User: The target is a GNAT family acetyltransferase from Bifidobacterium: MDAITPQFALKLTDAHARDSDQVVLVALDDDHVIGFAELLRTPRPPIDRPEAAELASLYVLADRRRQGVGRMLVEAGKRAVGNDRLALWVAGFNDNAQGFYRHIGFHETGLTQTEDMGLELEMTNY
The starting minibinder is: ELERFRFDLPEEKIPEKLALLRAIVERLRQNPEVESAELVESPARDARTGEPILRVNIFIREKPPR

Structure prediction before any mutation:
């Protein structure tokens, strides 16, 4: 299903995002939040990629994940931080998120870490 | 299913970003597809730099599908 639904809008929550190290975007359907993203212009260790930004959080309501909301949040996030190169951590058990990231051009880099929630895999889109 | 999202806020960004995160949580609570959304603040320090930060965790649980 490739149709883009016009029933929601993306809103930048920091009008001066190009000058901020931390950017939060919110996807709205009417006044309801249906997703959000946080990007960092400088990745946090142990990501060691000074050429990239970090996609620190991406949330989309389950029933909206097939409507392109996640892809739109990621693309708007790249514009907001002025960087098309992204790195992220995704849980090793979360096959759905990994599949989504692969679909939009990410791949595992081979770096992993273990956090309080378990194994995480580094992925980049470059 | 319960999802957790962590935001580490540098001290100079706390008023603006915390207000934003609180607004996001409040609007999530109003969404009929969301069972609960909670925001928990914890003072912390950046593990690399030692600088003071505010650690904000947002916990979201969606209603089960029917």
């Amino acid at each position: 299903m490739d149709a883009i639904t016009p029933q929601f809008a993306l809103k930048l929550t920091d009008a001066h995002a190009r000058d901020s190290d931390q950017v939060v975007l919110v996807a709205l359907d009417d006044d309801h939040v249906i997703g959000f993203a946080e990007l960092l212009r400088t990745p946090r260790p142990p990501i060691d990629r000074p050429e990239a930004a970090e996609l620190a959080s991406l949330y989309v309501l389950a029933d909206r994940r097939r409507q392109g909301v996640g892809r739109m949040l990621v693309e708007a996030g790249k514009r907001a931080v002025g960087n098309d190169r992204l790195a992220l951590w995704v849980a090793g058990f979360n096959d759905n998120a990994q599949g989504f990231y692969r679909h939009i051009g990410f791949h595992e880099t081979g770096l992993t870490q273990t956090e309080d929630m378990g194994l995480e895999l580094e992925m980049t889109n470059y | 299913e319960l999802e957790r999202f962590r935001f580490d806020l540098p001290e100079e960004k706390i008023p603006e970003k915390l207000a934003l995160l609180r607004a996001i949580v409040e609007r999530l609570r109003q969404n009929p597809e969301v069972e609960s959304a909670e925001l928990v603040e914890s003072p912390a320090r950046d593990a690399r730099t030692g600088e003071p930060i505010l650690r904000v965790n947002i916990f979201i649980r969606e209603k089960p599908p029917r």
Where does it sit?

Reply: Against a set of target strands and their adjoining loops. The binder's first strand lays Phe5 and Phe7 on target Phe36, while its helix covers target Val24, Val26 and Val33. Structures and changes in binding alike are computed here, not measured.

User: Would the Val34Asn variant bind more weakly or more strongly than the start?

Reply: More weakly, the prediction says. Binder loop residue Val34 only grazes target Leu61. Asn gains a hydrogen bond to target Tyr59, but binder Asn31 loses its hold on target His32 and Val33, which may outweigh that gain.

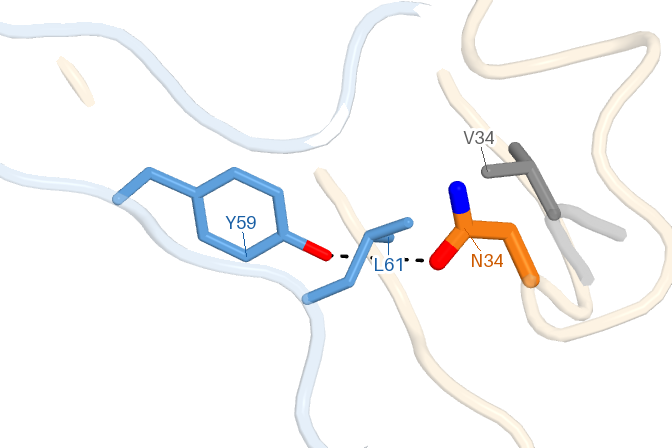
Val34Asn beside target Tyr59 and Leu61, with the old side chain gray, the new one orange and target residues blue. Each close-up shows one of several predicted models, with close polar atoms joined by dashes; a bond that most other predictions lack is treated as absent in the text.

User: Does Arg6Gln with Lys17Glu make a weaker binder?

Reply: Yes, much weaker by prediction, with no reliable placement. Binder Arg6 has little contact, but helix residue Lys17 forms a salt bridge with target Asp14 and a hydrogen bond to the target's Gln22 backbone. Glu would plausibly repel that aspartate, though neither mutation is tested alone.

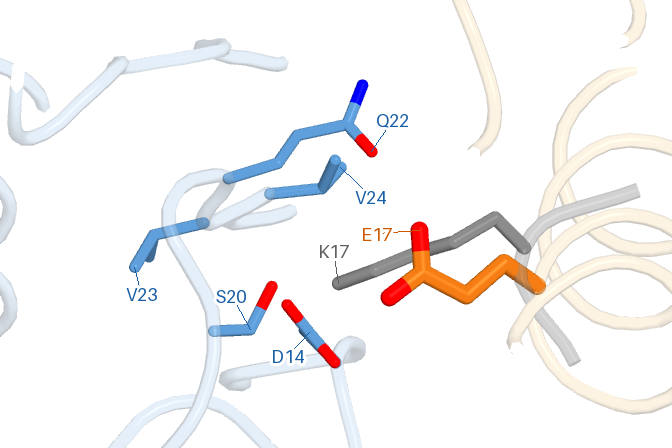
Lys17Glu with target Asp14, Ser20 and Gln22.

User: After Val34Trp, does it bind more or less avidly?

Reply: Far less avidly in the model, which finds no convincing complex. The bulky ring may not fit where valine skims target Leu61. With both Asn and Trp faring worse, this loop seems to prefer a compact, nonpolar side chain.

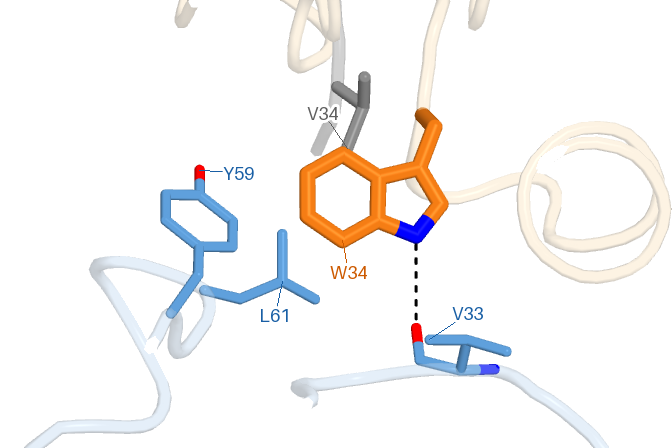
Val34Trp with target Val33, Tyr59 and Leu61.

User: Is Leu9Lys with Asn31Ile weaker or stronger?

Reply: Much weaker, as predicted, and without a dependable pose. Binder Leu9 merely brushes target Gln22, whereas Asn31 rests on target His32 and hydrogen-bonds to the Val33 backbone. An Ile side chain cannot make that bond, but either mutation could be responsible.

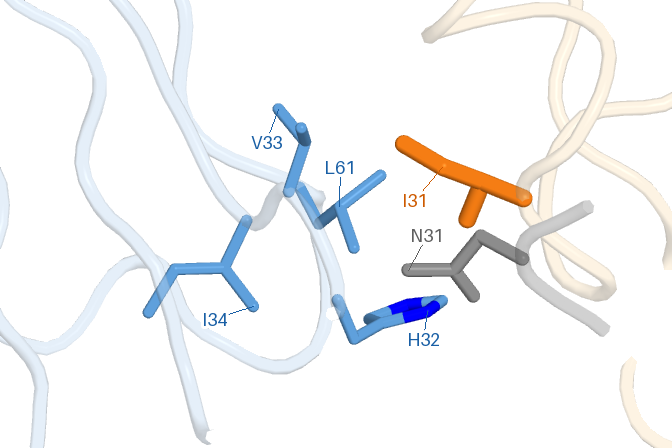
Asn31Ile with target His32, Val33 and Leu61.

User: Do Glu12Pro and Lys13His weaken binding?

Reply: No, they are predicted to strengthen it, and this becomes the parent sequence. Binder position 12 has no lasting target contact either way. Lys13 grazes target Ser20 and Asp21, and His grazes His16, Asp19 and Ser20. These contacts don't explain the gain, although proline may stiffen the loop.

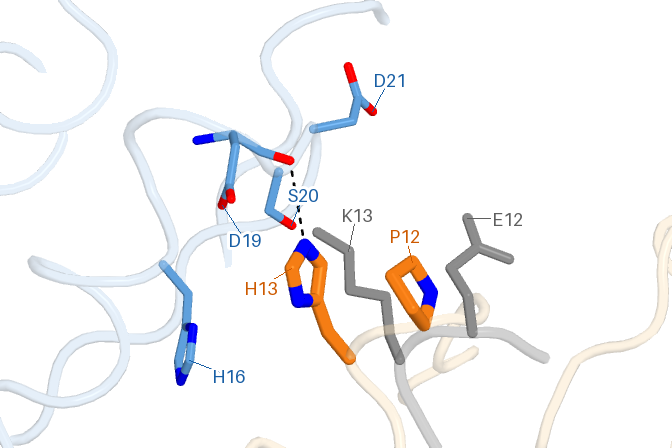
Lys13His and Glu12Pro near target His16, Asp19, Ser20 and Asp21.

User: More or less avid with Lys17Gln, Arg27His and Asn31Glu?

Reply: Less avid than the parent sequence, by prediction. Gln17 loses lysine's hydrogen bond to the target's Gln22 backbone, while His27 still lies against target Val33. Glu31 trades the bond to that valine's backbone for one to target His32. Losing two backbone anchors may be the cost.

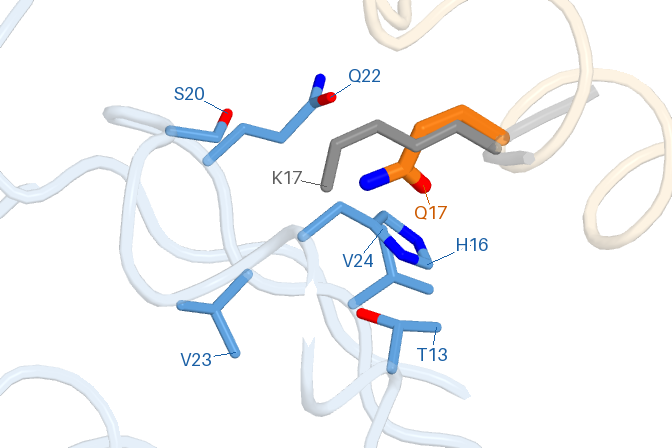
Lys17Gln with target Thr13, His16, Gln22 and Val24.

User: Would Lys17Pro with Asn31His be weaker or stronger?

Reply: Weaker, the model suggests. Pro17 scarcely reaches target Gln22 and may strain the binder's helix. His31 leans on target His32 and Leu61 but drops the bond to Val33. The same two backbone hydrogen bonds disappear again.

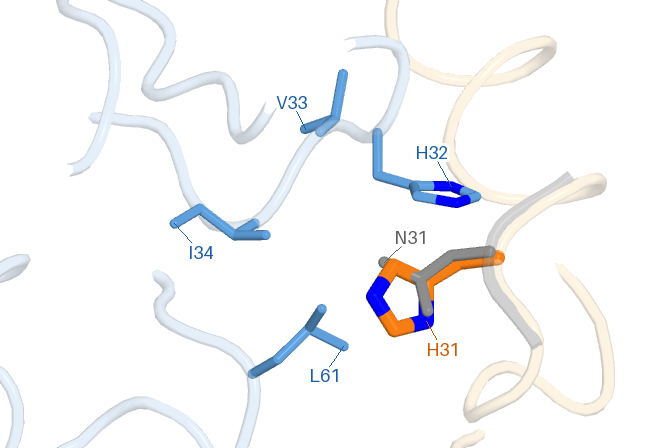
Asn31His with target His32, Val33 and Leu61.

User: Is binding weaker with Arg6Gly, Glu16Tyr and Arg27Lys?

Reply: Not weaker, just equivalent in the prediction, so the parent sequence stays. Gly6 removes a positive charge near target Arg44, and Lys27 keeps the contact with target Val33. Binder Glu16 rests on target His16; Tyr adds hydrogen bonds to the target's Thr13 and Ala15 backbone. Glycine's flexibility in a strand might offset those gains.

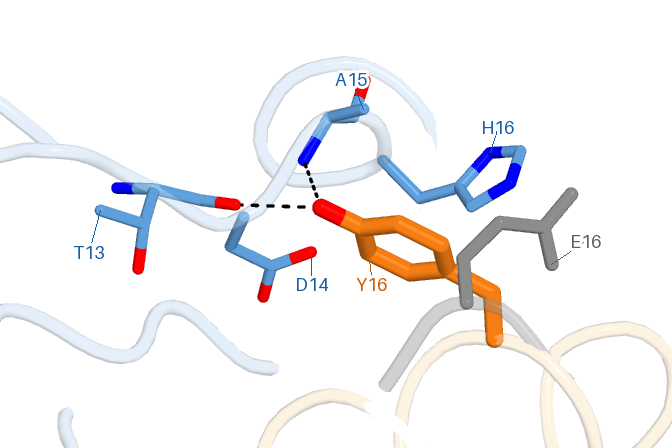
Glu16Tyr with target Thr13, Asp14, Ala15 and His16.

User: More or less avid after Phe5Gly and Glu16Asp?

Reply: Far less, the model indicates. Gly5 removes the ring that lies against target Phe36 and Tyr59, and the shorter Asp16 hardly reaches target His16. Uncovering that aromatic patch is the likelier cause, though the mutations come together.

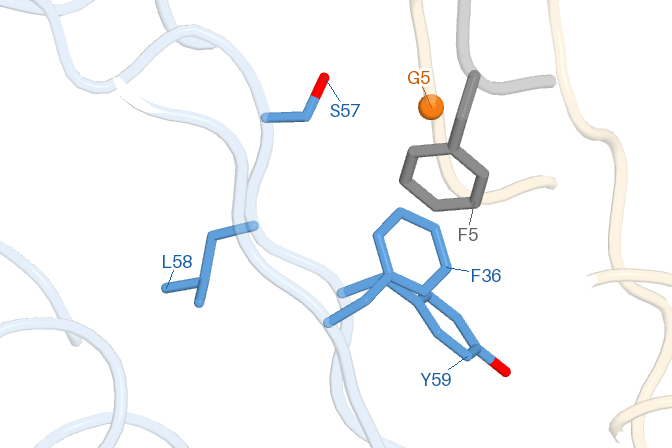
Phe5Gly with target Phe36, Ser57 and Tyr59.

User: Would Arg22Lys bind more weakly or more strongly?

Reply: More strongly, by prediction, so it joins the parent sequence. Neither side chain at this binder helix position keeps contact with the target, so the effect is presumably indirect. Elsewhere, binder His13 gains a hydrogen bond to target His16, Ile24 meets target Val33, and Arg4 pairs with target Asp116.

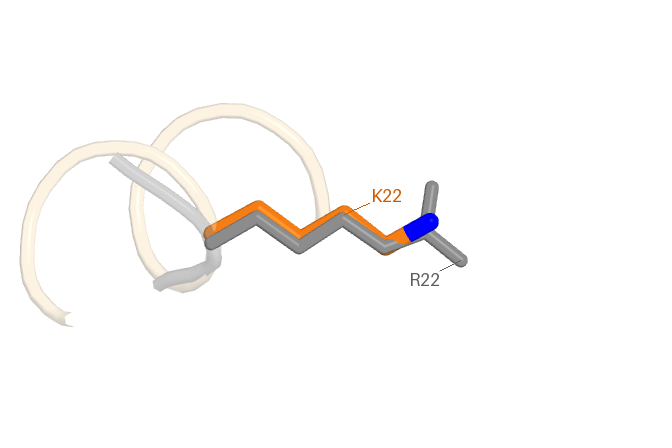
Arg22Lys, with no target residue close enough to draw.

User: Do Asp8Gly, Lys17Arg and Ile60Phe make it weaker?

Reply: Yes, predicted binding falls sharply, and no trustworthy pose emerges. All three alter interface residues: binder Asp8 makes a backbone hydrogen bond to target Gln22, Lys17 engages target Asp14, Ser20 and Gln22, and Ile60 sits on target Phe36 and Tyr59. Glycine might loosen the strand, or the larger side chains might crowd the site.

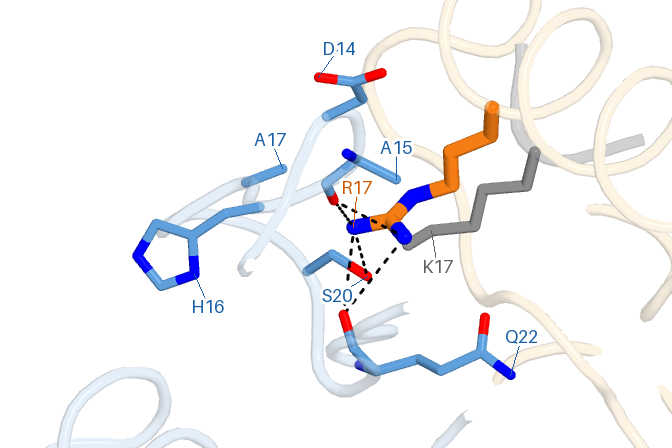
Lys17Arg with target Asp14, Ser20 and Gln22.

User: More or less avid with Phe5Val, Arg6His and Leu9Glu?

Reply: Much less, as modelled, again with no settled placement. Binder Arg6 and Leu9 touch the target only lightly, while Phe5 covers target Phe36 and Tyr59. Valine may be too small for that job, consistent with the glycine variant, but the blame cannot be divided.

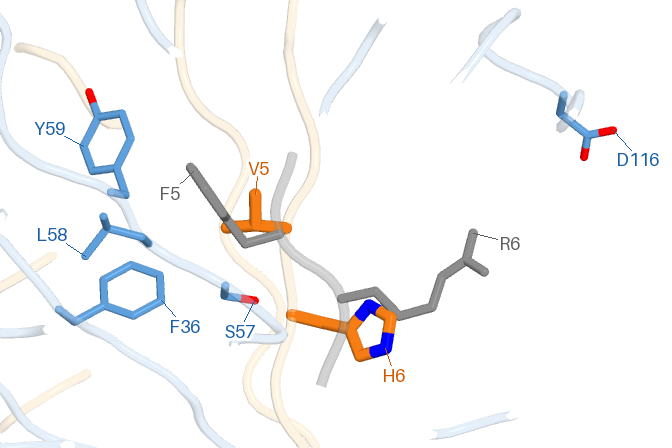
Phe5Val and Arg6His with target Phe36, Tyr59 and Asp116.

User: Is His13Asn weaker or stronger?

Reply: Predicted to be much weaker. Binder His13 hydrogen-bonds to target His16 and the Asp19 backbone and rests on Ser20. Asn only leans on that target histidine, and binder Lys17 also loses its bond to target Gln22. The imidazole ring seems to steady this end of the interface.

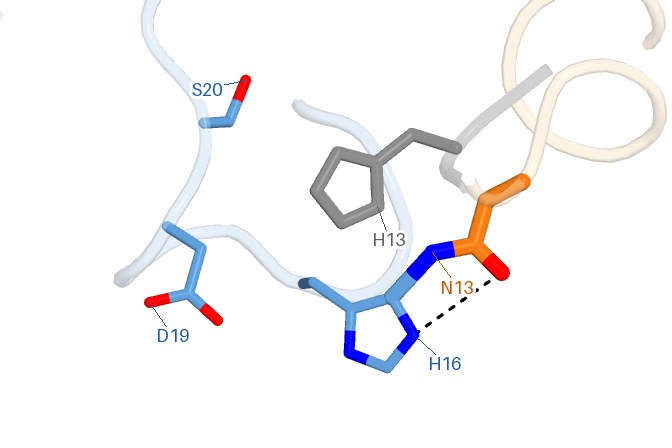
His13Asn with target His16, Asp19 and Ser20.

User: Does combining Arg27Asn, Ala44Gly and Ile53Val weaken it?

Reply: No, it is predicted to bind more strongly and becomes the parent sequence. Binder Arg27 simply lies against target Val33, whereas Asn also touches target His32 and hydrogen-bonds to the Asp31 and Val33 backbone. A short amide suits exposed backbone groups. Binder strand positions 44 and 53 make no steady target contact before or after, but binder Arg48 gains a salt bridge to target Asp21. Asn27 is a plausible contributor, though it is not isolated.

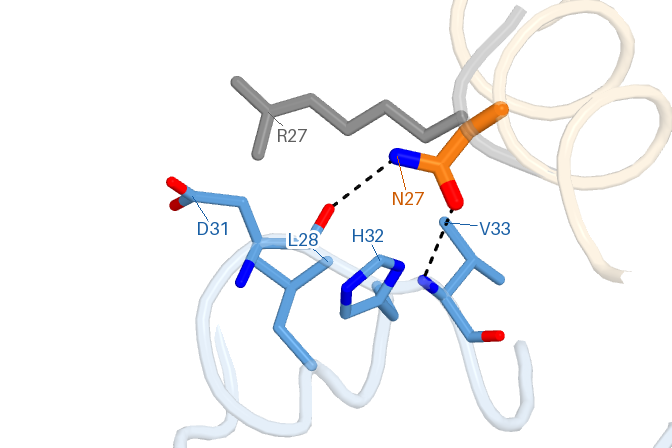
Arg27Asn with target Asp31, His32 and Val33.

User: More or less avid after Phe7Tyr and Glu16Ile?

Reply: Far less in the prediction, and the binder shifts. Its Phe7 presses on target Phe36 and Glu38, which Tyr only skims, perhaps because the hydroxyl fits poorly. Ile16 leaves target His16, and binder Asp8 loses its backbone bond to target Gln22. Either mutation could drive the shift.

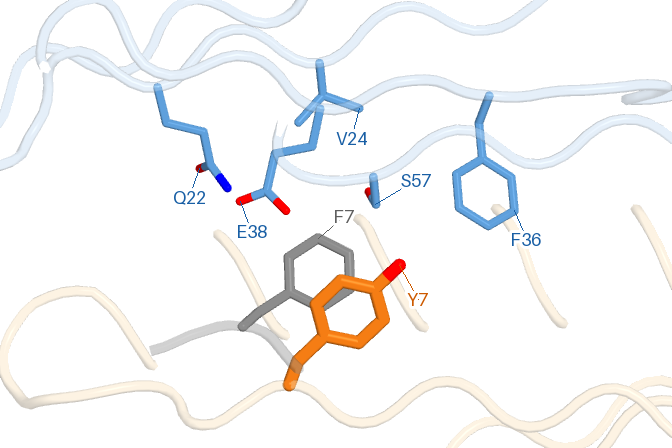
Phe7Tyr with target Phe36, Glu38 and Ser57.

User: Would Leu20Asn with Asn31Val be weaker or stronger?

Reply: Far weaker, by prediction, with no credible pose. Binder Asn31 now has little contact, but Leu20 nestles against target Thr13, Asp14 and Val24. A polar amide probably replaces that hydrophobic packing poorly, though Val31 may contribute.

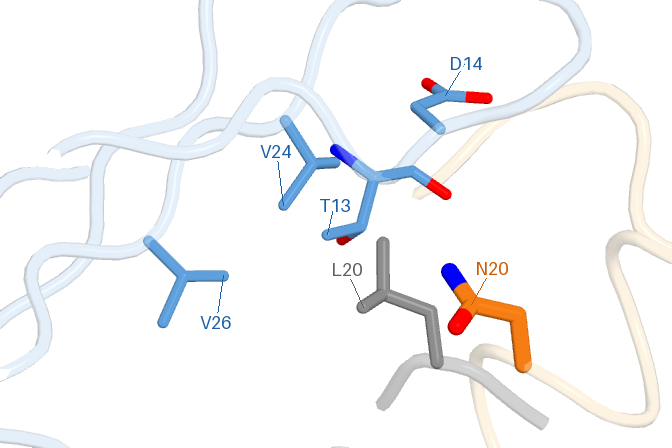
Leu20Asn, laid onto the earlier design's pose, with target Thr13, Asp14, Val24 and Val26.

User: Does Phe7Asn make a weaker binder?

Reply: Yes, much weaker in the model. Asn loses the contact with target Phe36 and only grazes Glu38. Binder Asp8 and His13 also lose their hydrogen bonds to target Gln22 and His16. Together with the Tyr variant, this suggests that position 7 needs a nonpolar ring.

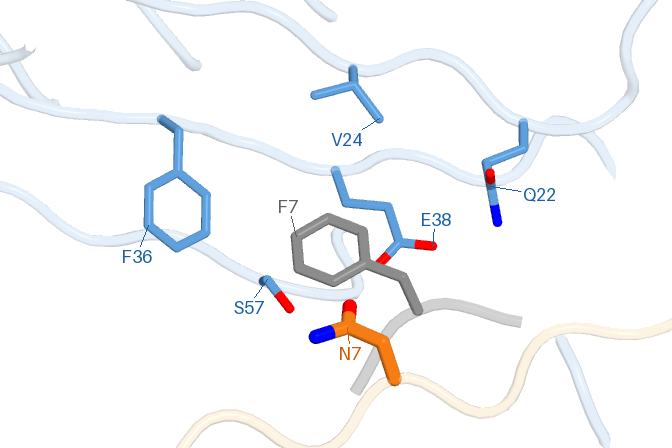
Phe7Asn with target Phe36, Glu38 and Ser57.

User: Which design is best overall?

Reply: The one carrying Glu12Pro, Lys13His, Arg22Lys, Arg27Asn, Ala44Gly and Ile53Val. It is predicted to bind far better than the start, with a confidently modelled interface: ELERFRFDLPEPHIPEKLALLKAIVENLRQNPEVESAELVESPGRDARTGEPVLRVNIFIREKPPR

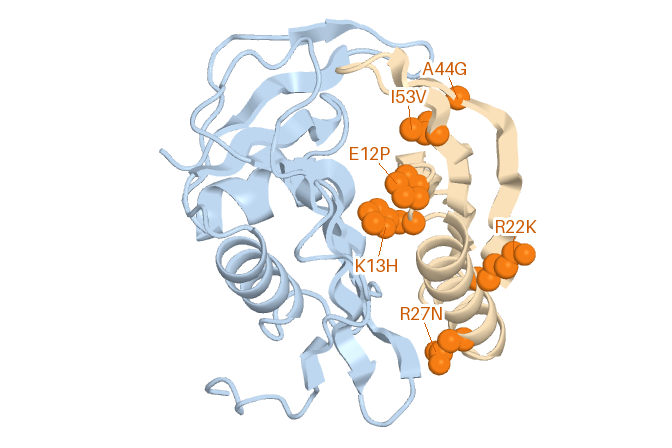
The final complex, with the target pale blue, the binder pale orange and side chains that differ from the start as orange spheres.

User: What does this target want from a binder?

Reply: The predictions favor a hydrophobic center. Binder Phe5, Phe7 and Ile60 cover the target's Phe36 and Tyr59 patch, while Leu20, Ile24 and Leu28 meet target Val24, Val26 and Val33.

Around it, they favor well-placed polar groups: binder His13 at target His16, Lys17 at target Asp14 and Gln22, and Asn27 at the target's Asp31 and Val33 backbone. The binder's Asp8 backbone also holds target Gln22, and its Glu3 and Glu62 pair with target Arg65.

They disfavor shrinking either phenylalanine, adding polarity at binder positions 7 or 20, and replacing His13 or Val34 with Asn, or Val34 with Trp. Every variant altering Lys17 or Asn31 also fares worse, though always alongside other mutations. The firmest evidence, from single mutations, supports keeping Phe7, His13, Lys22 and Val34.